# Editing a Minibinder Against an ArsR Family Regulator

The binder covers a patch of helices and loops on its target, an ArsR family transcriptional regulator from Methanomicrobia. Prolines, leucines and an isoleucine lie there among polar and charged side chains.

Target sequence: MNSSLNDINYEKLEKLPPSAKLVFKTLEANGQMTQKDIIRETILPSRTVRYALNRLKEEKILLERFYFLDSRQSLYEIKRPMSNALAV

The starting design, a helical minibinder of 63 residues: SRSFMEMLLDFVERRDPGFARRLRAALAGEDEEEVERLLAQALREAEAELQRQLDEMRRRAAQ

Every structure and binding effect here is computed, not measured, and may be mistaken. Each mutant is made from, and compared with, the best design so far, called the parent sequence.

## Mutant 1: E30T

Binder Glu30 sits in a loop. The starting design has no reliable placement on the target, so its contacts are unknown.

Q: Is this binder improved by E30T?

A: It appears not; predicted binding stays about the same. Trading the negative charge for a short, polar threonine leaves the placement uncertain, and the edit is dropped.

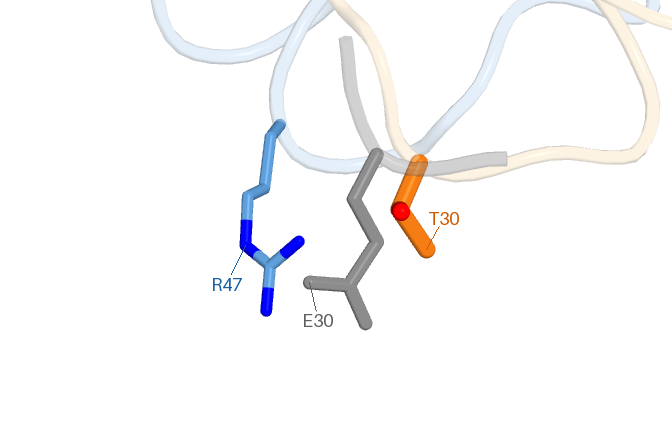
E30T near target Arg47, with the old side chain in gray, the new one in orange and the target in blue. Throughout, dashed lines are the polar contacts of just the one model drawn; some don't hold up in repeat predictions, and the text doesn't count them.

## Mutant 2: E36Y

Binder Glu36, in helix 3, has no established partners.

Q: Is the E36Y mutant predicted to bind the target more strongly?

A: No, it is predicted to bind more weakly, and Glu36 stays. A bulky aromatic ring may be a poor substitute for a carboxylate here, though there are no dependable contacts to show why.

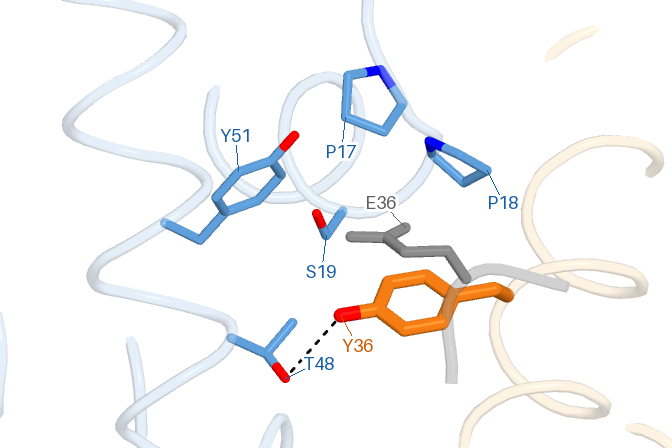
E36Y with target Pro17, Pro18, Ser19, Thr48 and Tyr51.

## Mutant 3: V35Y and E36V

Binder Val35 and Glu36 are neighbours in helix 3, both with unknown contacts.

Q: Would V35Y with E36V bind more weakly than the parent sequence, or more strongly?

A: More weakly, the prediction says, so neither is kept. The binder remains unplaced. Valine favors helices less than glutamate does, but the added tyrosine could equally be responsible.

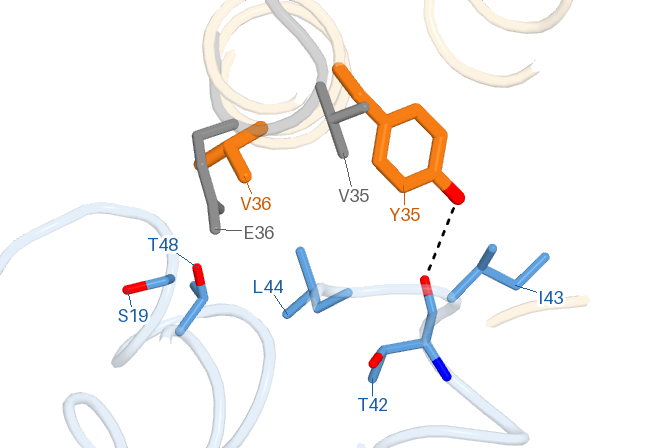
V35Y and E36V, with the old binder laid onto the new pose, beside target Ser19, Thr42, Ile43, Leu44 and Thr48.

## Mutant 4: E32N and V35S

What binder Glu32 and Val35 touch from the start of helix 3 is unclear.

Q: How would E32N with V35S change the interaction with the target?

A: The pair is expected to weaken it and is discarded. No trustworthy contacts emerge. Asparagine and serine are both modest helix formers, which might loosen this end of the helix.

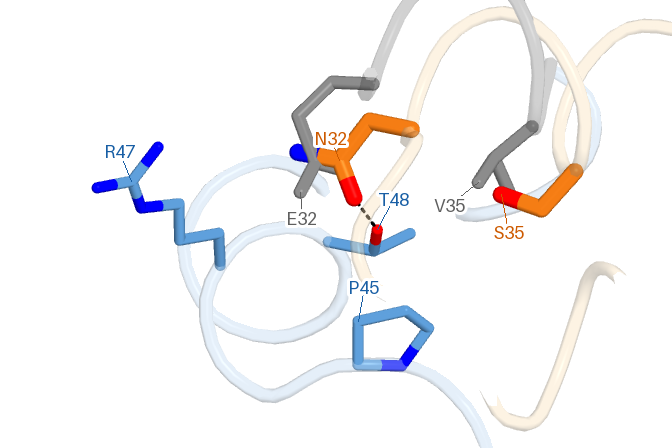
E32N and V35S with target Pro45, Arg47 and Thr48.

## Mutant 5: G29Q and L39H

Binder Gly29 lies in helix 2 and Leu39 in helix 3, neither with known partners.

Q: Is G29Q with L39H deleterious to binding?

A: Yes, it is predicted to be deleterious, and the parent sequence stands. The pose stays unresolved. Replacing an oily leucine with a more polar histidine is a plausible cost, but its effect cannot be separated from that of G29Q.

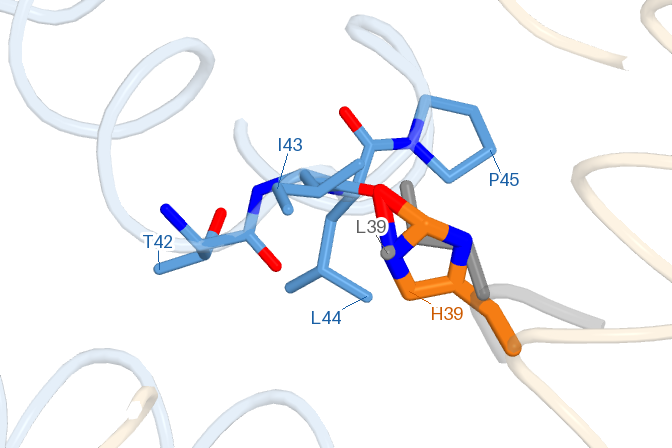
L39H, with the old binder superposed on the new pose, near target Thr42, Ile43, Leu44 and Pro45.

## Mutant 6: L27H

Binder Leu27 is a hydrophobic residue of helix 2 with undetermined contacts.

Q: Would L27H make a stronger or a weaker candidate for binding?

A: Weaker, as modelled, so Leu27 remains. This single edit suggests that the position prefers a nonpolar side chain. Without a reliable pose, that preference could reflect either the fold or the interface.

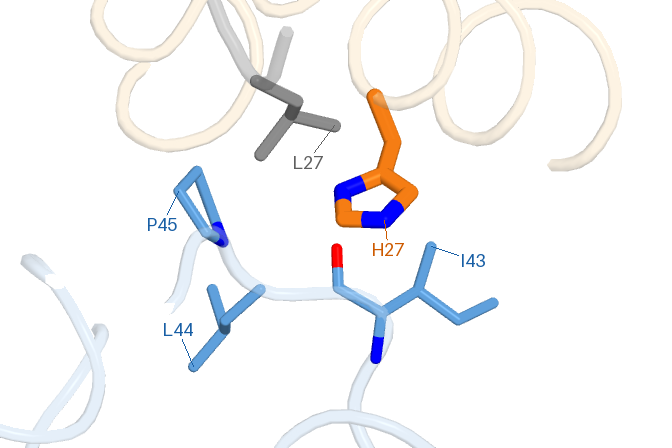
L27H with target Ile43, Leu44 and Pro45.

## Mutant 7: E36L and L43K

Binder Glu36 and Leu43 lie two turns apart on helix 3, with no assignable partners.

Q: Is this binder improved by E36L with L43K?

A: It appears not; computed binding worsens, and both are rejected. The placement is still doubtful. Reversing which position is charged and which is oily may spoil this face of the helix.

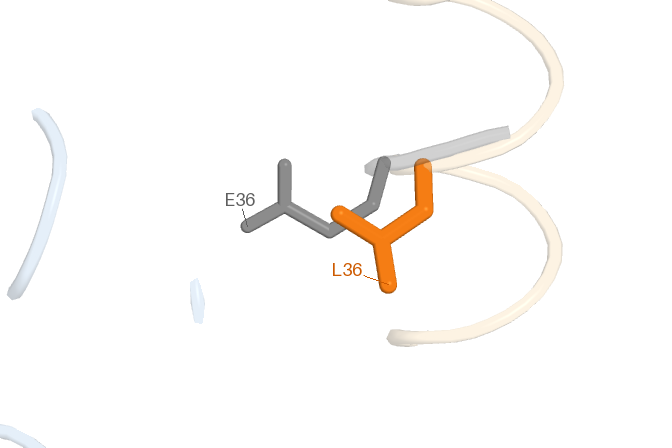
E36L, with the old binder laid onto the new pose and no target residue near enough to draw.

## Mutant 8: L27F and E32D

The contacts of binder Leu27 in helix 2 and Glu32 in helix 3 remain unknown.

Q: Is the mutant with L27F and E32D predicted to bind more strongly?

A: No, it appears comparable and is not adopted. No firm pose results. Phenylalanine keeps the hydrophobic character and aspartate keeps the charge, which may be why the pair is tolerated.

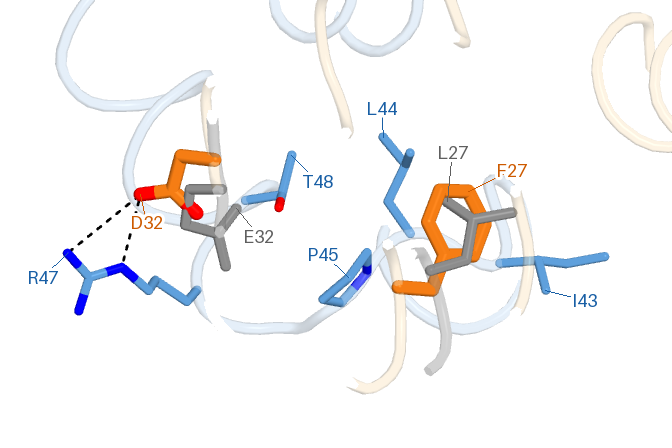
L27F and E32D with target Ile43, Leu44, Pro45, Arg47 and Thr48.

## Mutant 9: E36Y and A40I

Binder Glu36 and Ala40 sit one turn apart in helix 3, their partners undefined.

Q: Would E36Y with A40I bind more weakly than the parent sequence, or more strongly?

A: More weakly, by prediction, and the pair is set aside. The binder still lacks a dependable placement. E36Y is unfavorable alone, so this says little about the larger isoleucine.

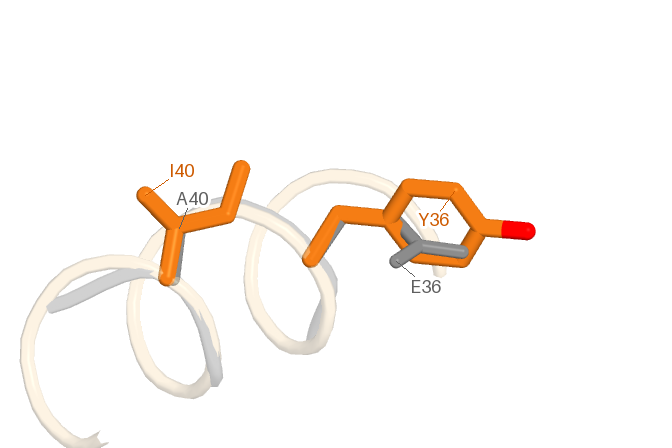
E36Y and A40I, with the old binder overlaid on the new pose and no target residue within drawing range.

## Mutant 10: V12S and M57Q

Binder Val12 in helix 1 and Met57 in helix 3 are hydrophobic residues with no known contacts.

Q: How would V12S with M57Q change the interaction with the target?

A: The pair is predicted to strengthen it, and this mutant becomes the parent sequence. The binder now takes a credible pose, yet neither Ser12 nor Gln57 consistently touches the target. Their contacts do not explain the gain. Perhaps removing oily side chains disfavors competing arrangements, but neither edit can be credited alone.

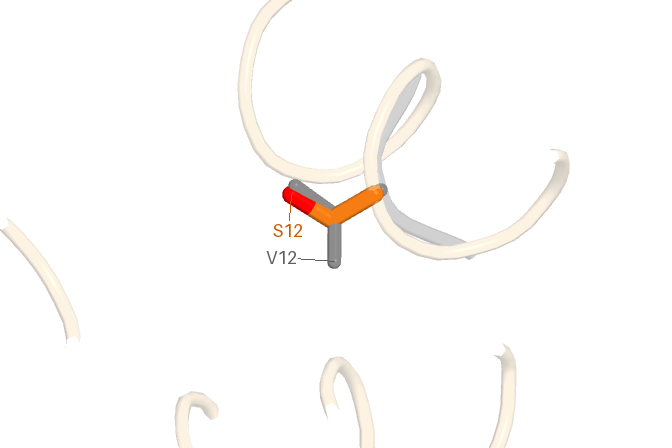
V12S, with the old binder laid onto the new pose and no target residue close enough to show.

## Mutant 11: E30G and L39F

In the new parent sequence, the binder's loop residue Glu30 rests against target Pro45. Binder Leu39, in helix 3, nestles among target Pro18, Ser19 and Leu22.

Q: Is E30G with L39F deleterious to binding?

A: Yes, predicted binding falls sharply, and neither is kept. The binder loses its defined pose. Phenylalanine may be too bulky for the space leucine fills, while glycine may make the loop too flexible.

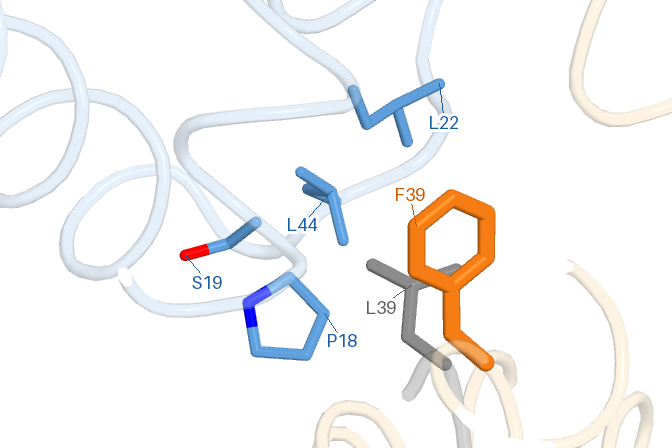
L39F with target Pro18, Ser19, Leu22 and Leu44.

## Mutant 12: S3A and E32A

Binder Ser3, in a loop, hydrogen-bonds to the backbone of target Glu41. Binder Glu32, in helix 3, lies against target Pro45 and Arg47 and forms a salt bridge with the latter.

Q: Would S3A with E32A make a stronger or a weaker candidate?

A: Neither; it is modelled as equivalent, and the parent sequence stays. Ala3 makes no lasting contact, and Ala32 only grazes target Thr48. Binder Phe4, Glu30 and Leu39 also lose touch with target Lys25, Pro45 and Ser19, respectively. New hydrogen bonds may compensate: the backbone of binder Ser1 reaches target Thr26, and binder Arg2 engages the backbone of target Arg40 and Glu41.

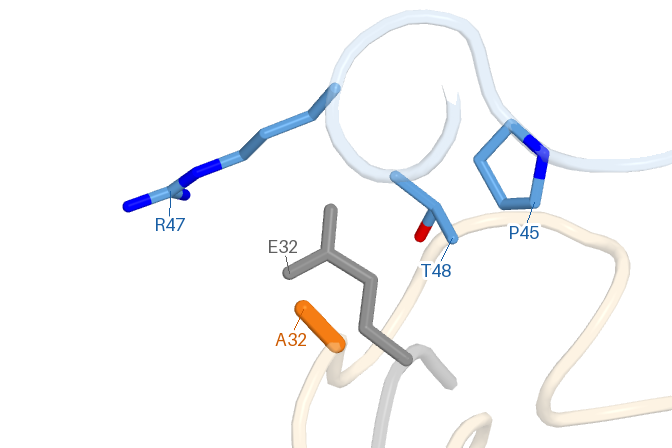
E32A with target Pro45, Arg47 and Thr48.

## Mutant 13: M7F and D55E

Neither binder Met7 in helix 1 nor Asp55 in helix 3 keeps in contact with the target.

Q: Is this binder improved by M7F with D55E?

A: It appears so; predicted binding improves, and both edits enter the parent sequence. Phe7 and Glu55 also lack persistent target contacts, so the benefit seems indirect. The ring might improve packing within the binder, and glutamate generally suits a helix better than aspartate.

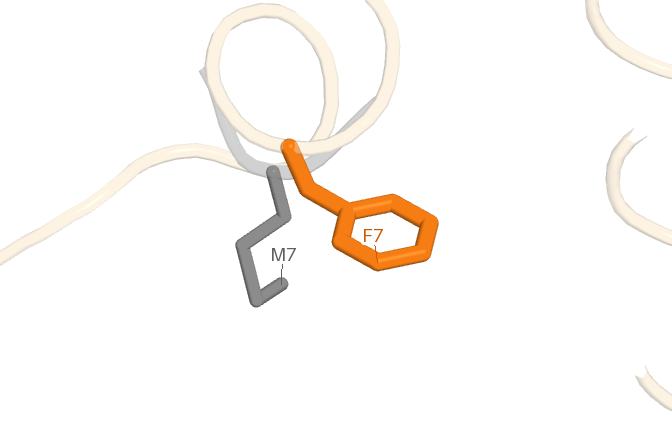
M7F, with no target residue near enough to draw.

## Mutant 14: S3A and L27H

From its loop, binder Ser3 touches target Glu41 and hydrogen-bonds to its backbone. Binder Leu27, in helix 2, presses against target Ile43 and Leu44.

Q: Is the mutant with S3A and L27H predicted to bind more strongly?

A: No, it is predicted to bind far more weakly and is rejected. Its placement becomes unreliable. Histidine is the likelier cause, since it is unfavorable alone in mutant 6 and would bring a polar ring to an oily patch, though S3A may contribute.

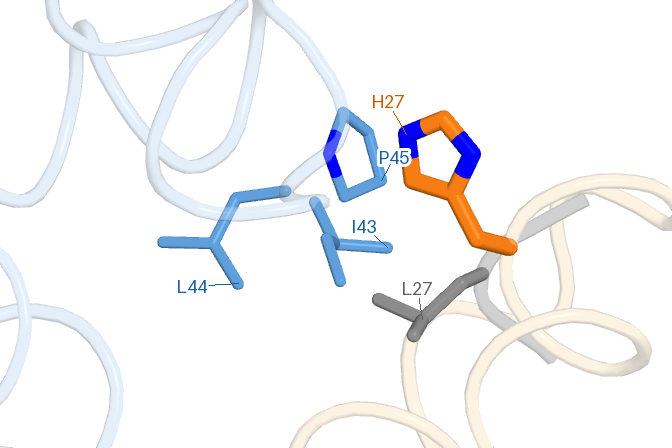
L27H beside target Ile43, Leu44 and Pro45.

## Mutant 15: E36I and L39E

In helix 3, binder Glu36 sits against target Ser19, hydrogen-bonding to its side chain and backbone. Binder Leu39 contacts target Pro18, Ser19 and Leu22.

Q: Would E36I with L39E bind more weakly than the parent sequence, or more strongly?

A: Far more weakly, as computed, and both are dropped. No credible pose survives. An isoleucine side chain cannot accept those hydrogen bonds, and glutamate at position 39 would probably bury a charge against nonpolar groups.

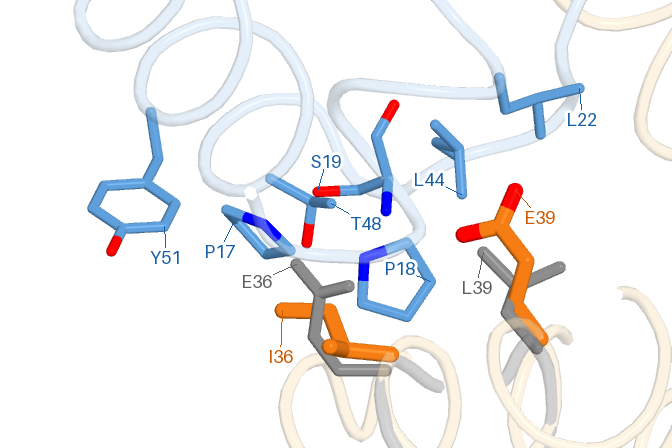
E36I and L39E, with the mutant laid onto the earlier pose, near target Pro17, Pro18, Ser19, Leu22, Leu44, Thr48 and Tyr51.

## Mutant 16: L27P and E30R

Binder Leu27, in helix 2, meets target Ile43 and Leu44, while binder Glu30, in the following loop, leans on target Pro45.

Q: How would L27P with E30R change the interaction with the target?

A: The pair is expected to weaken it and is not carried forward. Pro27 only brushes target Arg47, and Arg30 finds no regular partner. Binder Ser3 loses target Glu41, and binder Met5 loses target Ile43. Meanwhile, binder Leu8, Leu9 and Leu23 pick up target Leu22, Ile43 and Leu44, respectively. Proline may distort helix 2 and shift the binder, although the charge reversal could also matter.

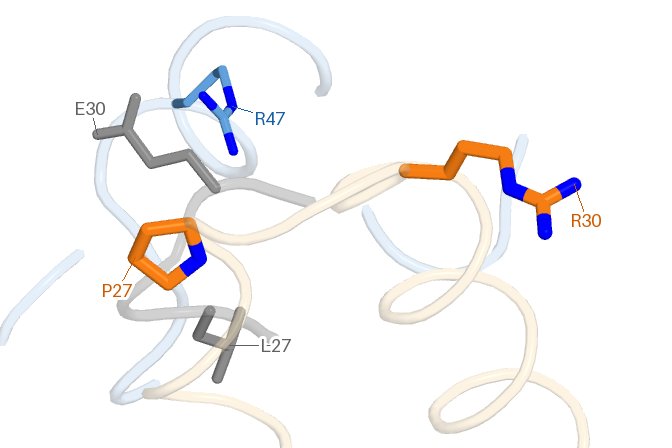
L27P and E30R, with the old binder superposed on the new pose, near target Arg47.

## Mutant 17: L23F

Binder Leu23, in helix 2, has no sustained contact with the target.

Q: Is L23F deleterious to binding?

A: No; it is predicted to be highly advantageous and joins the parent sequence. Phe23 settles against target Ile43, so the larger ring probably reaches hydrophobic surface that leucine misses in the previous pose. Binder Leu27 exchanges target Leu44 for Pro45, binder Glu36 gains target Pro18, and binder Ser3 gives up its hydrogen bond and close packing with target Glu41.

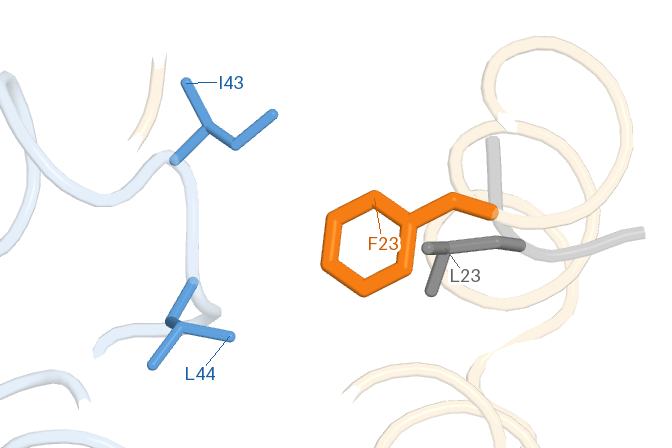
L23F with target Ile43 and Leu44.

## Mutant 18: S3A and F11Y

The binder's loop residue Ser3 now only skims target Glu41. Binder Phe11, in helix 1, has no stable target contact.

Q: Would S3A with F11Y make a stronger or a weaker candidate?

A: Much weaker, according to the prediction, and neither is kept. Ala3 and Tyr11 hold no target contacts, so the interface offers little explanation. Since S3A is tolerated in mutant 12, the tyrosine hydroxyl may be disturbing the binder's own packing, but F11Y is not tested alone.

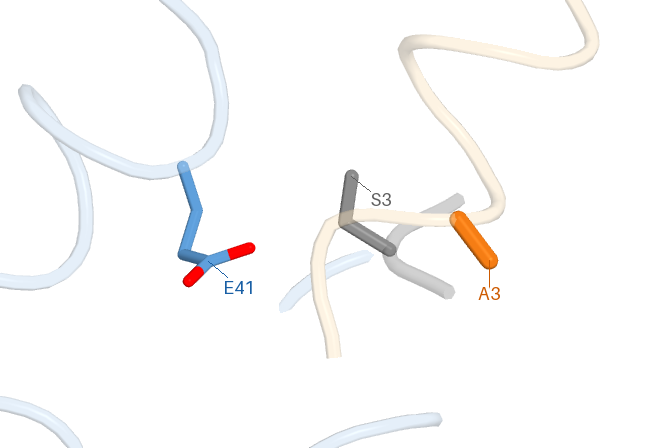
S3A with target Glu41.

## The final design

The best design is mutant 17, which carries M7F, V12S, L23F, D55E and M57Q. It is predicted to bind far better than the starting design, with a confidently modelled interface.

Final sequence: SRSFMEFLLDFSERRDPGFARRFRAALAGEDEEEVERLLAQALREAEAELQRQLEEQRRRAAQ

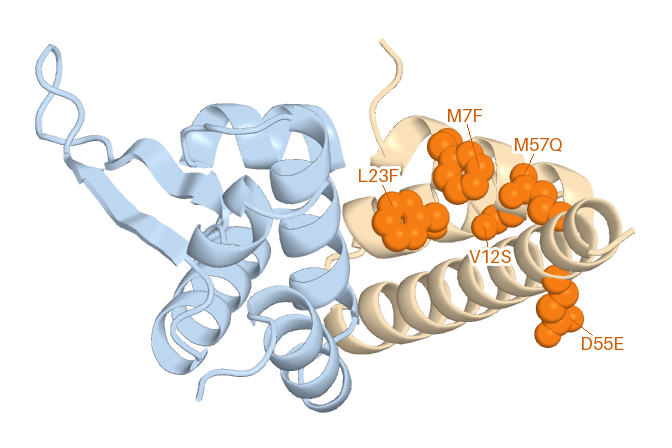
The final complex, with the target in pale blue, the binder in pale orange and side chains that differ from the start as orange spheres.

## What this target wants from a binder

The predictions favor hydrophobic cover over two neighbouring areas. On the target's loop, binder Phe23 and Leu27 share Ile43, and Leu27 also reaches Pro45. Along the target helix spanning Pro18 to Lys25, binder Phe4, Met5, Leu39, Ala40 and Leu43 supply the packing. An aromatic ring is favored at position 23, a sizeable nonpolar side chain at 27 and leucine at 39.

Among polar contacts, the predictions favor binder Glu36, which hydrogen-bonds to target Ser19; every mutant replacing it fares worse. Binder Glu32 and Glu47 form salt bridges with target Arg47 and Lys21, respectively, although Glu32 seems replaceable and Glu47 also lies near the like charge of target Glu14.

The predictions argue against histidine at binder position 27 and tyrosine at 36. Paired edits also cast doubt on proline at 27, aliphatic residues at 36, histidine, glutamate or phenylalanine at 39, and tyrosine at 11. Away from the interface, they favor Ser12 with Gln57 and Phe7 with Glu55, possibly because these pairs support the fold that presents the binding face.